User: The target is a head-tail connector protein from an uncultured Selenomonas species: MDKELSTVKSYLRIDADIDSEDDILGELIAAAHLYIETSTGKKYVPDNPIMQMLVKMLVAHWYTNRNAMNGKSNAAEYPHTITAILGHIQISSDYERR

The starting design is a 92-residue minibinder: SNEKFSKKDAEYLLLAIAMIAELQALEPGSEIYDYYLKEAREFFKKNASPKIFKIFEKLAKINLTEEEFDKLFELFDKGEYDEIYEEIQKKN

Computed backbone of the complex, before any changes:
């Protein structure tokens, strides 16, 4: 099992041996990477703990809300967590432009 | 002692404030609240400086209004991290 998928499943409290959601979670993880890059203009950094947590939060948000995908999320439900971090990454010179 | 906030500390401070604001939307003491609080605590213990971890632990123990969180975010945008620490310490 992909390490990132395994950590996302753990965050969502899905047992490692239950694979029924693996395909949708894999798609949501890929969507989260793209969303971070398109919204910030910065490259995704796989070993950055902030970005790893942001992926988990995005996937959890979309997975629990079913109709939130690729920027169609209900921003009112995550105004401080996701928006604040994305805005910070967007302006930070510590992140490499894509 | 001199507790200046590094750039890395600032990123984790922002995340701590934001995650606690989100957690307070959940029912305190519920299984789901306890679970995500544990996940956040483990994240900050593993990845953040001891200064930020202590701030996170204080934030997790206090109950802030939406207006009070807005004030913390405003202070962050101004780079006034010591004032954020002071605001958090004022609460029981």
């Amino acid at each position: 099992m992909d390490k990132e998928l395994s950590t996302v499943k753990s965050y969502l409290r899905i047992d490692a041996d239950i694979d029924s959601e693996d395909d949708i979670l894999g798609e949501l993880i890929a969507a989260a990477h793209l969303y971070i890059e398109t919204s910030t203009g910065k490259k995704y950094v796989p070993d950055n703990p902030i970005m790893q947590m942001l992926v988990k939060m995005l996937v959890a948000h979309w997975y629990t809300n079913r109709n939130a995908m690729n920027g169609k999320s209900n921003a009112a439900e995550y105004p401080h967590t996701i928006t604040a971090i994305l805005g910070h990454i967007q302006i930070s010179s510590d992140y490499e432009r894509r | 002692s001199n507790e200046k906030f590094s750039k890395k500390d600032a990123e984790y401070l922002l995340l701590a404030i934001a995650m606690i604001a989100e957690l307070q939307a959940l029912e305190p003491g519920s299984e789901i609240y306890d679970y995500y609080l544990k996940e956040a605590r483990e994240f900050f213990k593993k990845n953040a400086s001891p200064k930020i971890f202590k701030i996170f632990e204080k934030l997790a123990k206090i109950n802030l209004t939406e207006e009070e969180f807005d004030k913390l975010f405003e202070l962050f945008d101004k780079g006034e991290y010591d004032e954020i620490y002071e605001e958090i310490q004022k609460k029981n």

Where do they meet?

Advisor: Binder helix 1 lies against target Ile50, Met53 and the stretch from Thr81 to Tyr95. Helix 2 covers target Ser10 to Arg13 and Pro49, while helix 4 reaches target His80. Every structure here, and every gain, loss or tie, is computed rather than measured. Each round's substitutions are made in the best binder so far, the reference.

User: True or false: valine in place of Met19, tyrosine in place of Asn47 and phenylalanine in place of Leu59 weaken binding. Met19 touches target Met53, Asn47 touches target Pro49, and Leu59 has no lasting contact.

Advisor: False; predicted binding barely shifts. Val19 loses target Met53, but binder Leu15 picks it up, possibly compensating. Tyr47 keeps target Pro49. The reference stays.

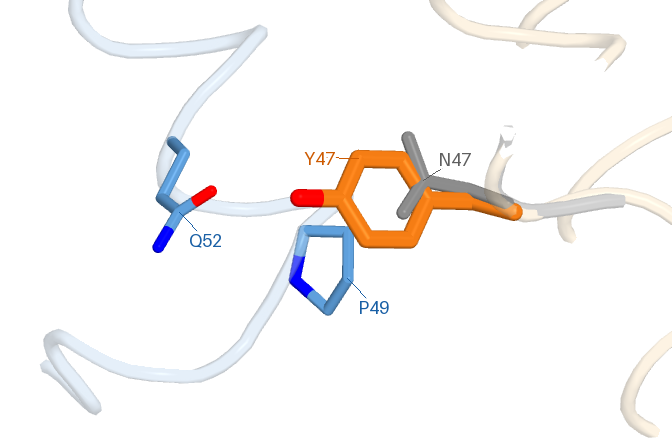
Tyrosine in place of Asn47 near target Pro49 and Gln52, with the old side chain gray, the new orange and target residues blue. Each close-up shows one of several predicted models, with close polar atoms joined by dashes; some don't hold up in repeat predictions, and the text doesn't count them.

User: Consider arginine in place of Tyr35, which hydrogen-bonds to the backbone of target Ser10 and Tyr11. Does it raise, lower or preserve binding?

Advisor: It lowers predicted binding. Arg35 still touches target Tyr11 and Arg13, but loses both hydrogen bonds and brings two positive charges together. Both changes probably hurt.

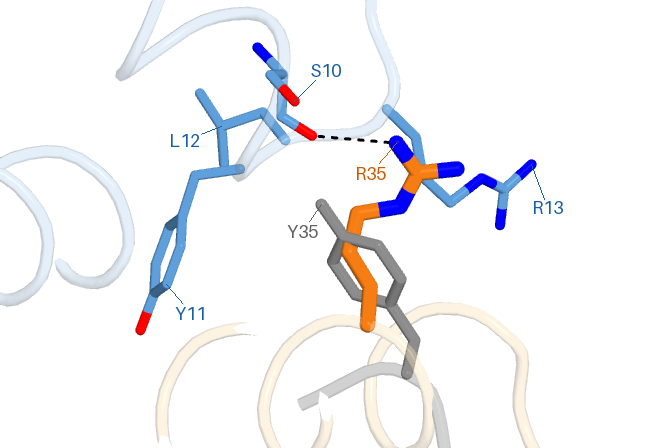
Arginine in place of Tyr35 near target Ser10 to Arg13.

User: Identify the impact of isoleucine in place of Tyr12 and tryptophan in place of Met19. The originals rest on target Ile50 and Met53, respectively.

Advisor: Predicted binding strength falls sharply. No reliable pose emerges, and neither substitution can be singled out.

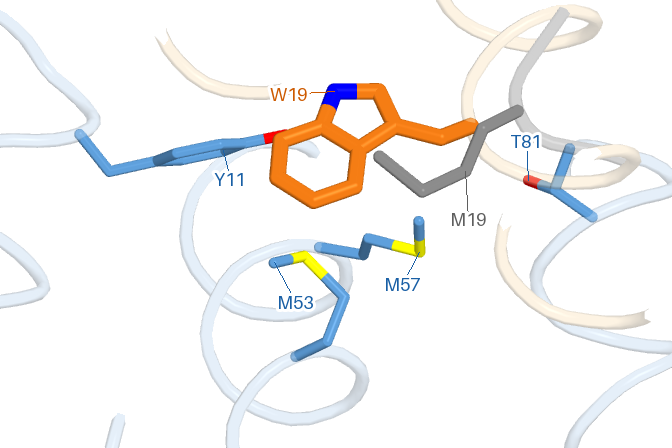
Tryptophan in place of Met19 near target Met53 and Met57.

User: Weaker or stronger: the binder with leucine in place of Glu22, which only grazes target Thr81?

Advisor: Much weaker in the prediction, with no convincing placement. So slight a contact doesn't explain this, though the position may need a polar side chain.

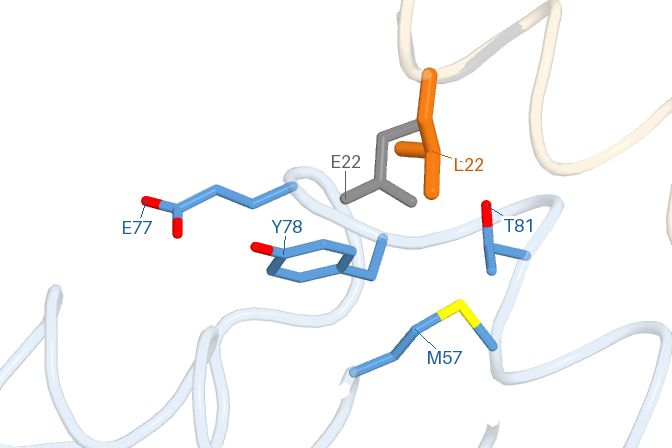
Leucine in place of Glu22, overlaid on the earlier pose near target Tyr78 and Thr81.

User: Is binding lower or higher with arginine in place of Lys7 and histidine in place of Leu14? Lys7 forms a salt bridge with target Asp94; Leu14 nestles against target Ala84, Ile85 and His88.

Advisor: Lower, as modelled. Arg7 keeps the bridge, while His14 hydrogen-bonds to target His88 and touches Ile91. The pose shifts, and helix 2 loses contacts with target Ser10 and Arg13, perhaps because a hydrophobic anchor is gone.

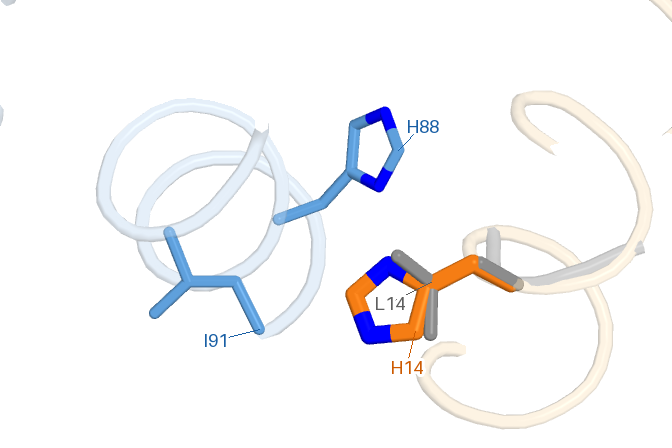
Histidine in place of Leu14 near target His88 and Ile91, with the old binder overlaid on the new pose.

User: True or false: arginine in place of Tyr35 plus leucine in place of Phe43 weakens binding. Tyr35 bonds to the target backbone; Phe43 covers target Pro49 and Met53.

Advisor: True, predicted binding is far weaker, and the pose is uncertain. Arg35 alone costs less, suggesting that the ring at 43 matters.

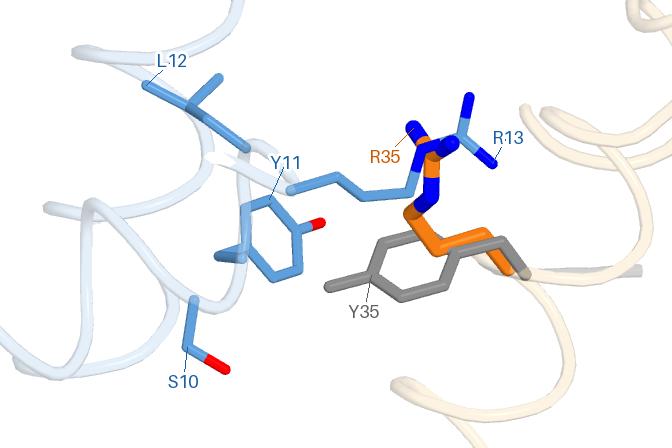
Arginine in place of Tyr35, overlaid on the earlier pose near target Ser10 to Arg13.

User: Consider phenylalanine in place of both Tyr12 and Ala18, with asparagine in place of Phe43. The originals touch target Ile50, Thr81 and the Pro49–Met53 patch, respectively. Is binding raised, lowered or preserved?

Advisor: Greatly lowered, by prediction, with no dependable pose. Polar asparagine may suit that hydrophobic patch poorly, but its effect isn't isolated.

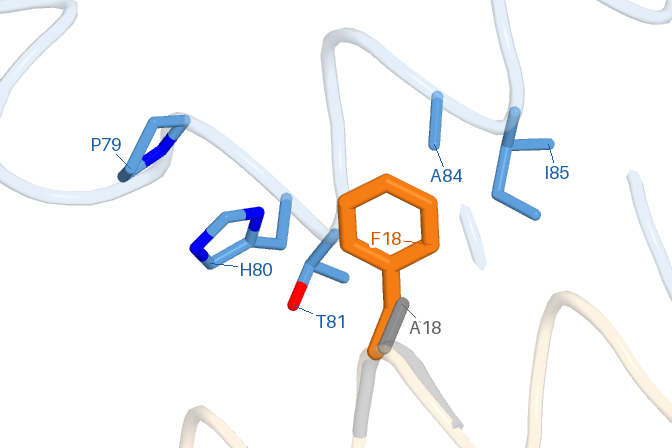
Phenylalanine in place of Ala18, overlaid on the earlier pose near target Thr81 and Ala84.

User: Identify the impact of phenylalanine in place of Glu31, valine in place of Tyr35 and leucine in place of Phe73. Glu31 pairs with target Arg13, Tyr35 bonds to the nearby backbone, and Phe73 touches target His80.

Advisor: Computed binding strength decreases. Phe31 and Val35 both touch target Arg13, while Leu73 makes only glancing contact. The lost salt bridge and hydrogen bonds are plausible causes.

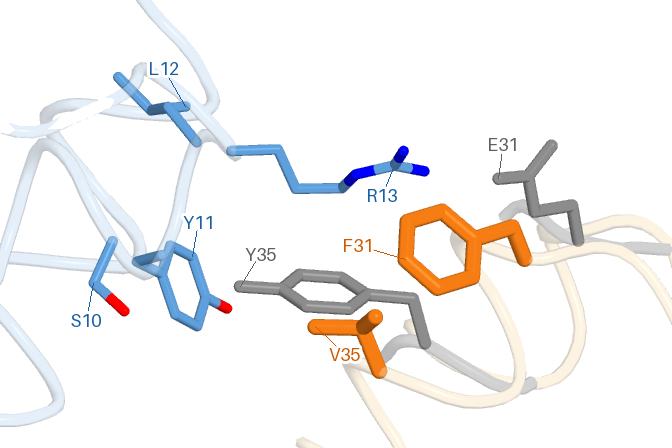
Valine in place of Tyr35 and phenylalanine in place of Glu31 near target Ser10 to Arg13.

User: Weaker or stronger: glutamine in place of Ala18, which touches target Thr81, with methionine in place of Tyr36, which touches target Tyr11?

Advisor: Far weaker, as predicted binding goes, and the pose is unresolved. Lost aromatic packing might contribute, but either substitution could be responsible.

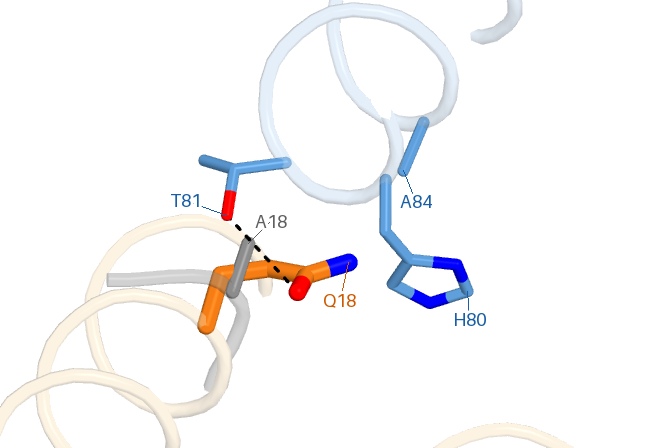
Glutamine in place of Ala18 near target His80, Thr81 and Ala84.

User: Is binding lower or higher with just leucine in place of Tyr12, which leans on target Ile50?

Advisor: Much lower in the prediction, without a trustworthy pose. Hydrophobicity alone seems insufficient; tyrosine's shape or hydroxyl may matter.

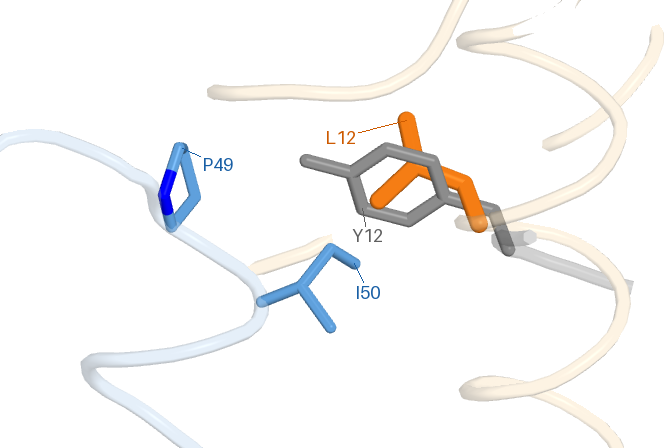
Leucine in place of Tyr12 near target Pro49 and Ile50.

User: True or false: tyrosine in place of Leu14, glutamate in place of Tyr35 and tryptophan in place of Tyr36 weaken binding. Leu14 meets target Ala84, Ile85 and His88; both original tyrosines meet target Tyr11.

Advisor: True, modelled binding is much weaker, with no clear placement. Disturbing two contact patches together may be too much.

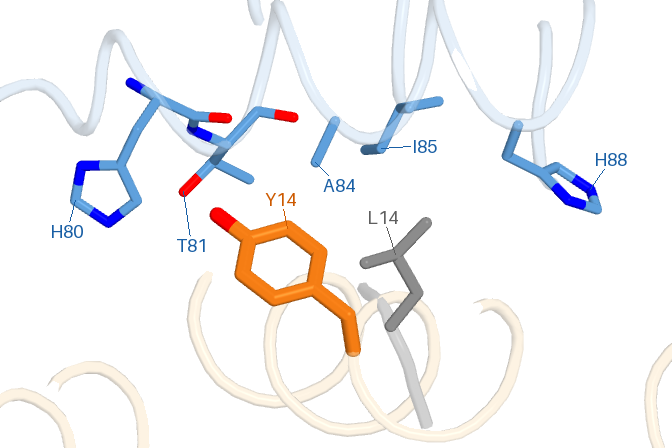
Tyrosine in place of Leu14 near target Ala84, Ile85 and His88.

User: Consider leucine in place of Glu11 and arginine in place of Tyr12. Glu11 hydrogen-bonds to target His88 and Tyr95; Tyr12 touches target Ile50. Do they raise, lower or preserve binding?

Advisor: They lower predicted binding steeply, leaving the pose uncertain. Leucine's side chain cannot make those bonds, though losing Tyr12 could suffice.

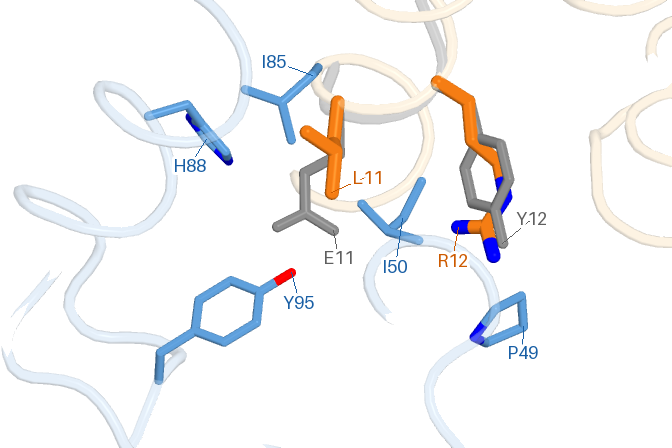
Leucine in place of Glu11 and arginine in place of Tyr12, overlaid on the earlier pose near target Ile50, His88 and Tyr95.

User: Identify the impact of tyrosine in place of Lys7, tryptophan in place of Glu31 and histidine in place of Phe43. Lys7 and Glu31 pair with target Asp94 and Arg13; Phe43 covers target Pro49 and Met53.

Advisor: Expected binding strength drops greatly, and no reliable pose remains. Removing two salt bridges while making a hydrophobic contact more polar probably adds up.

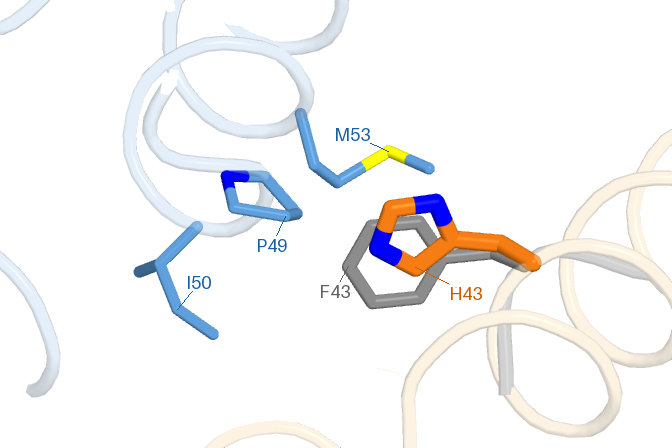
Histidine in place of Phe43, overlaid on the earlier pose near target Pro49, Ile50 and Met53.

User: Weaker or stronger: alanine in place of Leu15, which contacts target Ile85?

Advisor: Neither, by prediction. Ala15 touches target Met53 instead, and new contacts elsewhere may offset the lost bulk. The starting design remains the reference.

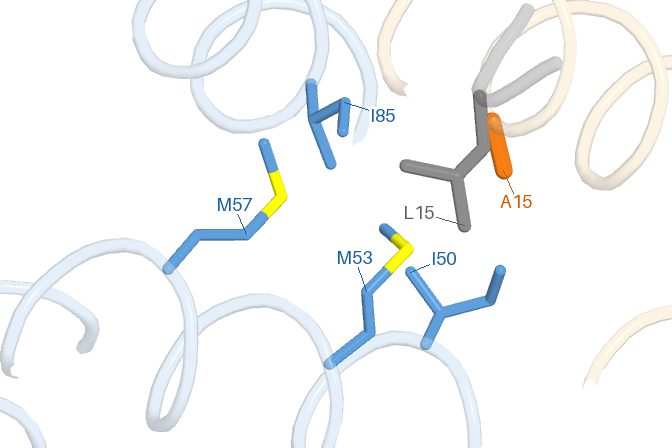
Alanine in place of Leu15 near target Met53 and Ile85.

User: Is binding lower or higher with glutamate in place of Ile32, which brushes target Arg13?

Advisor: Predicted binding is higher, and this becomes the reference. Glu32 also only brushes that arginine, so contacts don't explain the gain; longer-range charge attraction might.

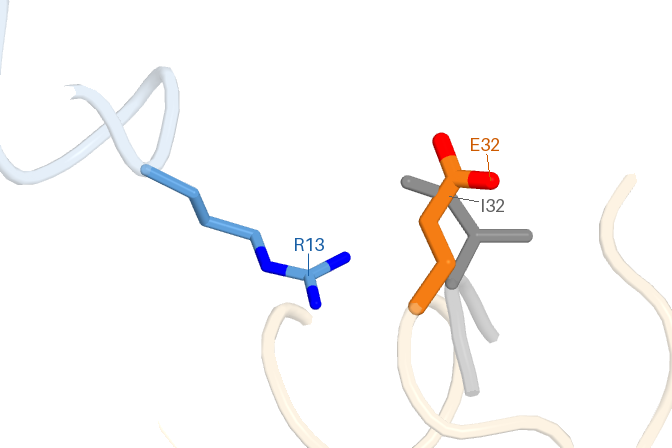
Glutamate in place of Ile32 near target Arg13.

User: True or false: aspartate in place of Glu31 and glutamate in place of Phe73 weaken binding. Glu31 bridges to target Arg13; Phe73 rests on target His80.

Advisor: False, modelled binding strengthens, and both carry forward. Asp31 only skims target Arg13, and Glu73 target His80 and Thr81. Binder Met19 gains target Met57, but the contacts offer no clear explanation.

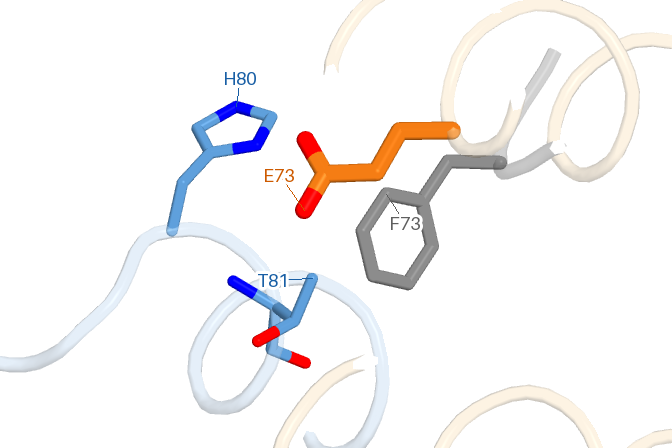
Glutamate in place of Phe73 near target His80 and Thr81.

User: Consider serine in place of Glu11, histidine in place of Ala18 and tryptophan in place of Phe43. Glu11 bonds to target His88 and Tyr95, Ala18 touches target Thr81, and Phe43 covers target Pro49 and Met53. Is binding raised, lowered or preserved?

Advisor: Raised, in the prediction, and all three join the reference. Ser11 keeps both hydrogen bonds, and both it and Trp43 add target Ile50. His18 makes a backbone hydrogen bond with target Thr81 and reaches Ala84. Broader packing probably helps, though no single substitution can take the credit.

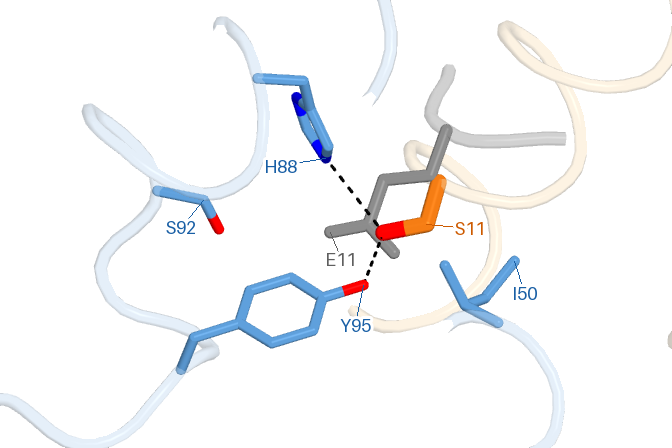
Serine in place of Glu11 near target Ile50, His88 and Tyr95.

User: Identify the impact of alanine in place of His18 and valine in place of Glu22. Both current residues hydrogen-bond with target Thr81.

Advisor: Computed binding strength decreases sharply, with no credible pose. Earlier references tolerate Ala18, so suspicion falls on another hydrophobic residue at 22.

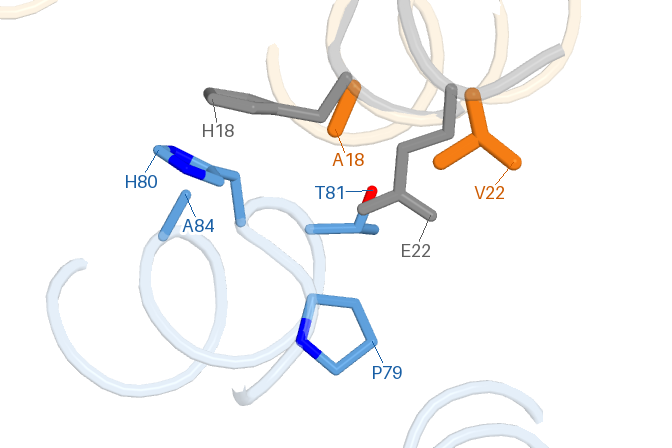
Valine in place of Glu22 and alanine in place of His18, overlaid on the earlier pose near target Thr81 and Ala84.

User: Weaker or stronger: histidine in place of Tyr35, leucine in place of Tyr36 and tyrosine in place of Asn47? The current tyrosines bond to the backbone of target Ser10 and Tyr11, respectively; Asn47 touches target Pro49.

Advisor: Neither, as modelled, so the reference stays. His35 makes both backbone bonds, plausibly covering for Leu36, which still touches target Tyr11. Tyr47 keeps target Pro49.

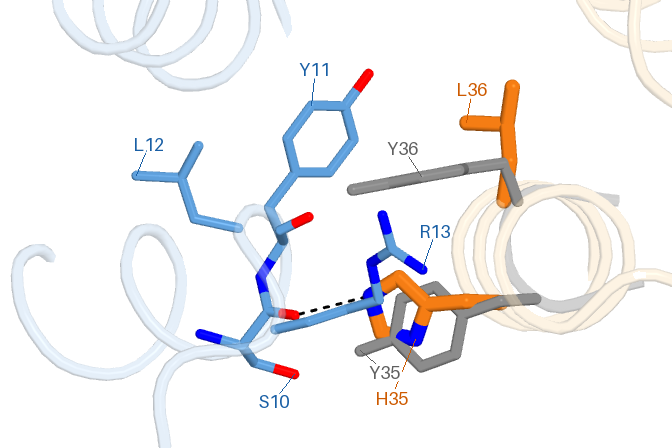
Histidine in place of Tyr35 and leucine in place of Tyr36 near target Ser10 to Arg13.

User: Which design is best overall?

Advisor: The one carrying Ser11, His18, Asp31, Glu32, Trp43 and Glu73. It has a confidently modelled interface and is predicted to bind far better than the start: SNEKFSKKDASYLLLAIHMIAELQALEPGSDEYDYYLKEAREWFKKNASPKIFKIFEKLAKINLTEEEFDKLEELFDKGEYDEIYEEIQKKN

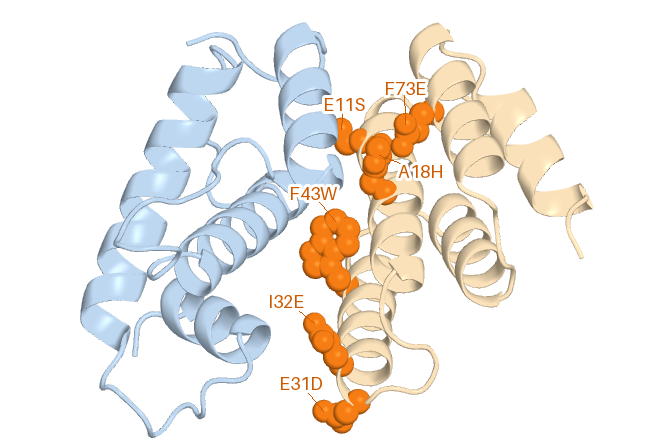
The final complex, with the target pale blue, the binder pale orange and side chains that differ from the start as orange spheres.

User: What does this target want from a binder?

Advisor: On helix 1, the predictions favor Tyr12 against target Ile50, and Leu14 against target Ala84, Ile85 and His88. Hydrogen bonds flank them: binder Ser11 to target His88 and Tyr95, and binder His18 and Glu22 to target Thr81.

On helix 2, they favor a large aromatic at 43 over target Pro49, Ile50 and Met53, and a ring at 35 that hydrogen-bonds to the target backbone. Acidic residues at 31 and 32 suit target Arg13, with Asp31 forming a salt bridge in the final design. Binder positions 15 and 47 appear more forgiving.

The predictions argue against arginine at 35, leucine at 12 and hydrophobic residues at 22. Replacing Leu14 or shrinking residue 43 also looks risky, though that evidence comes only from combined substitutions.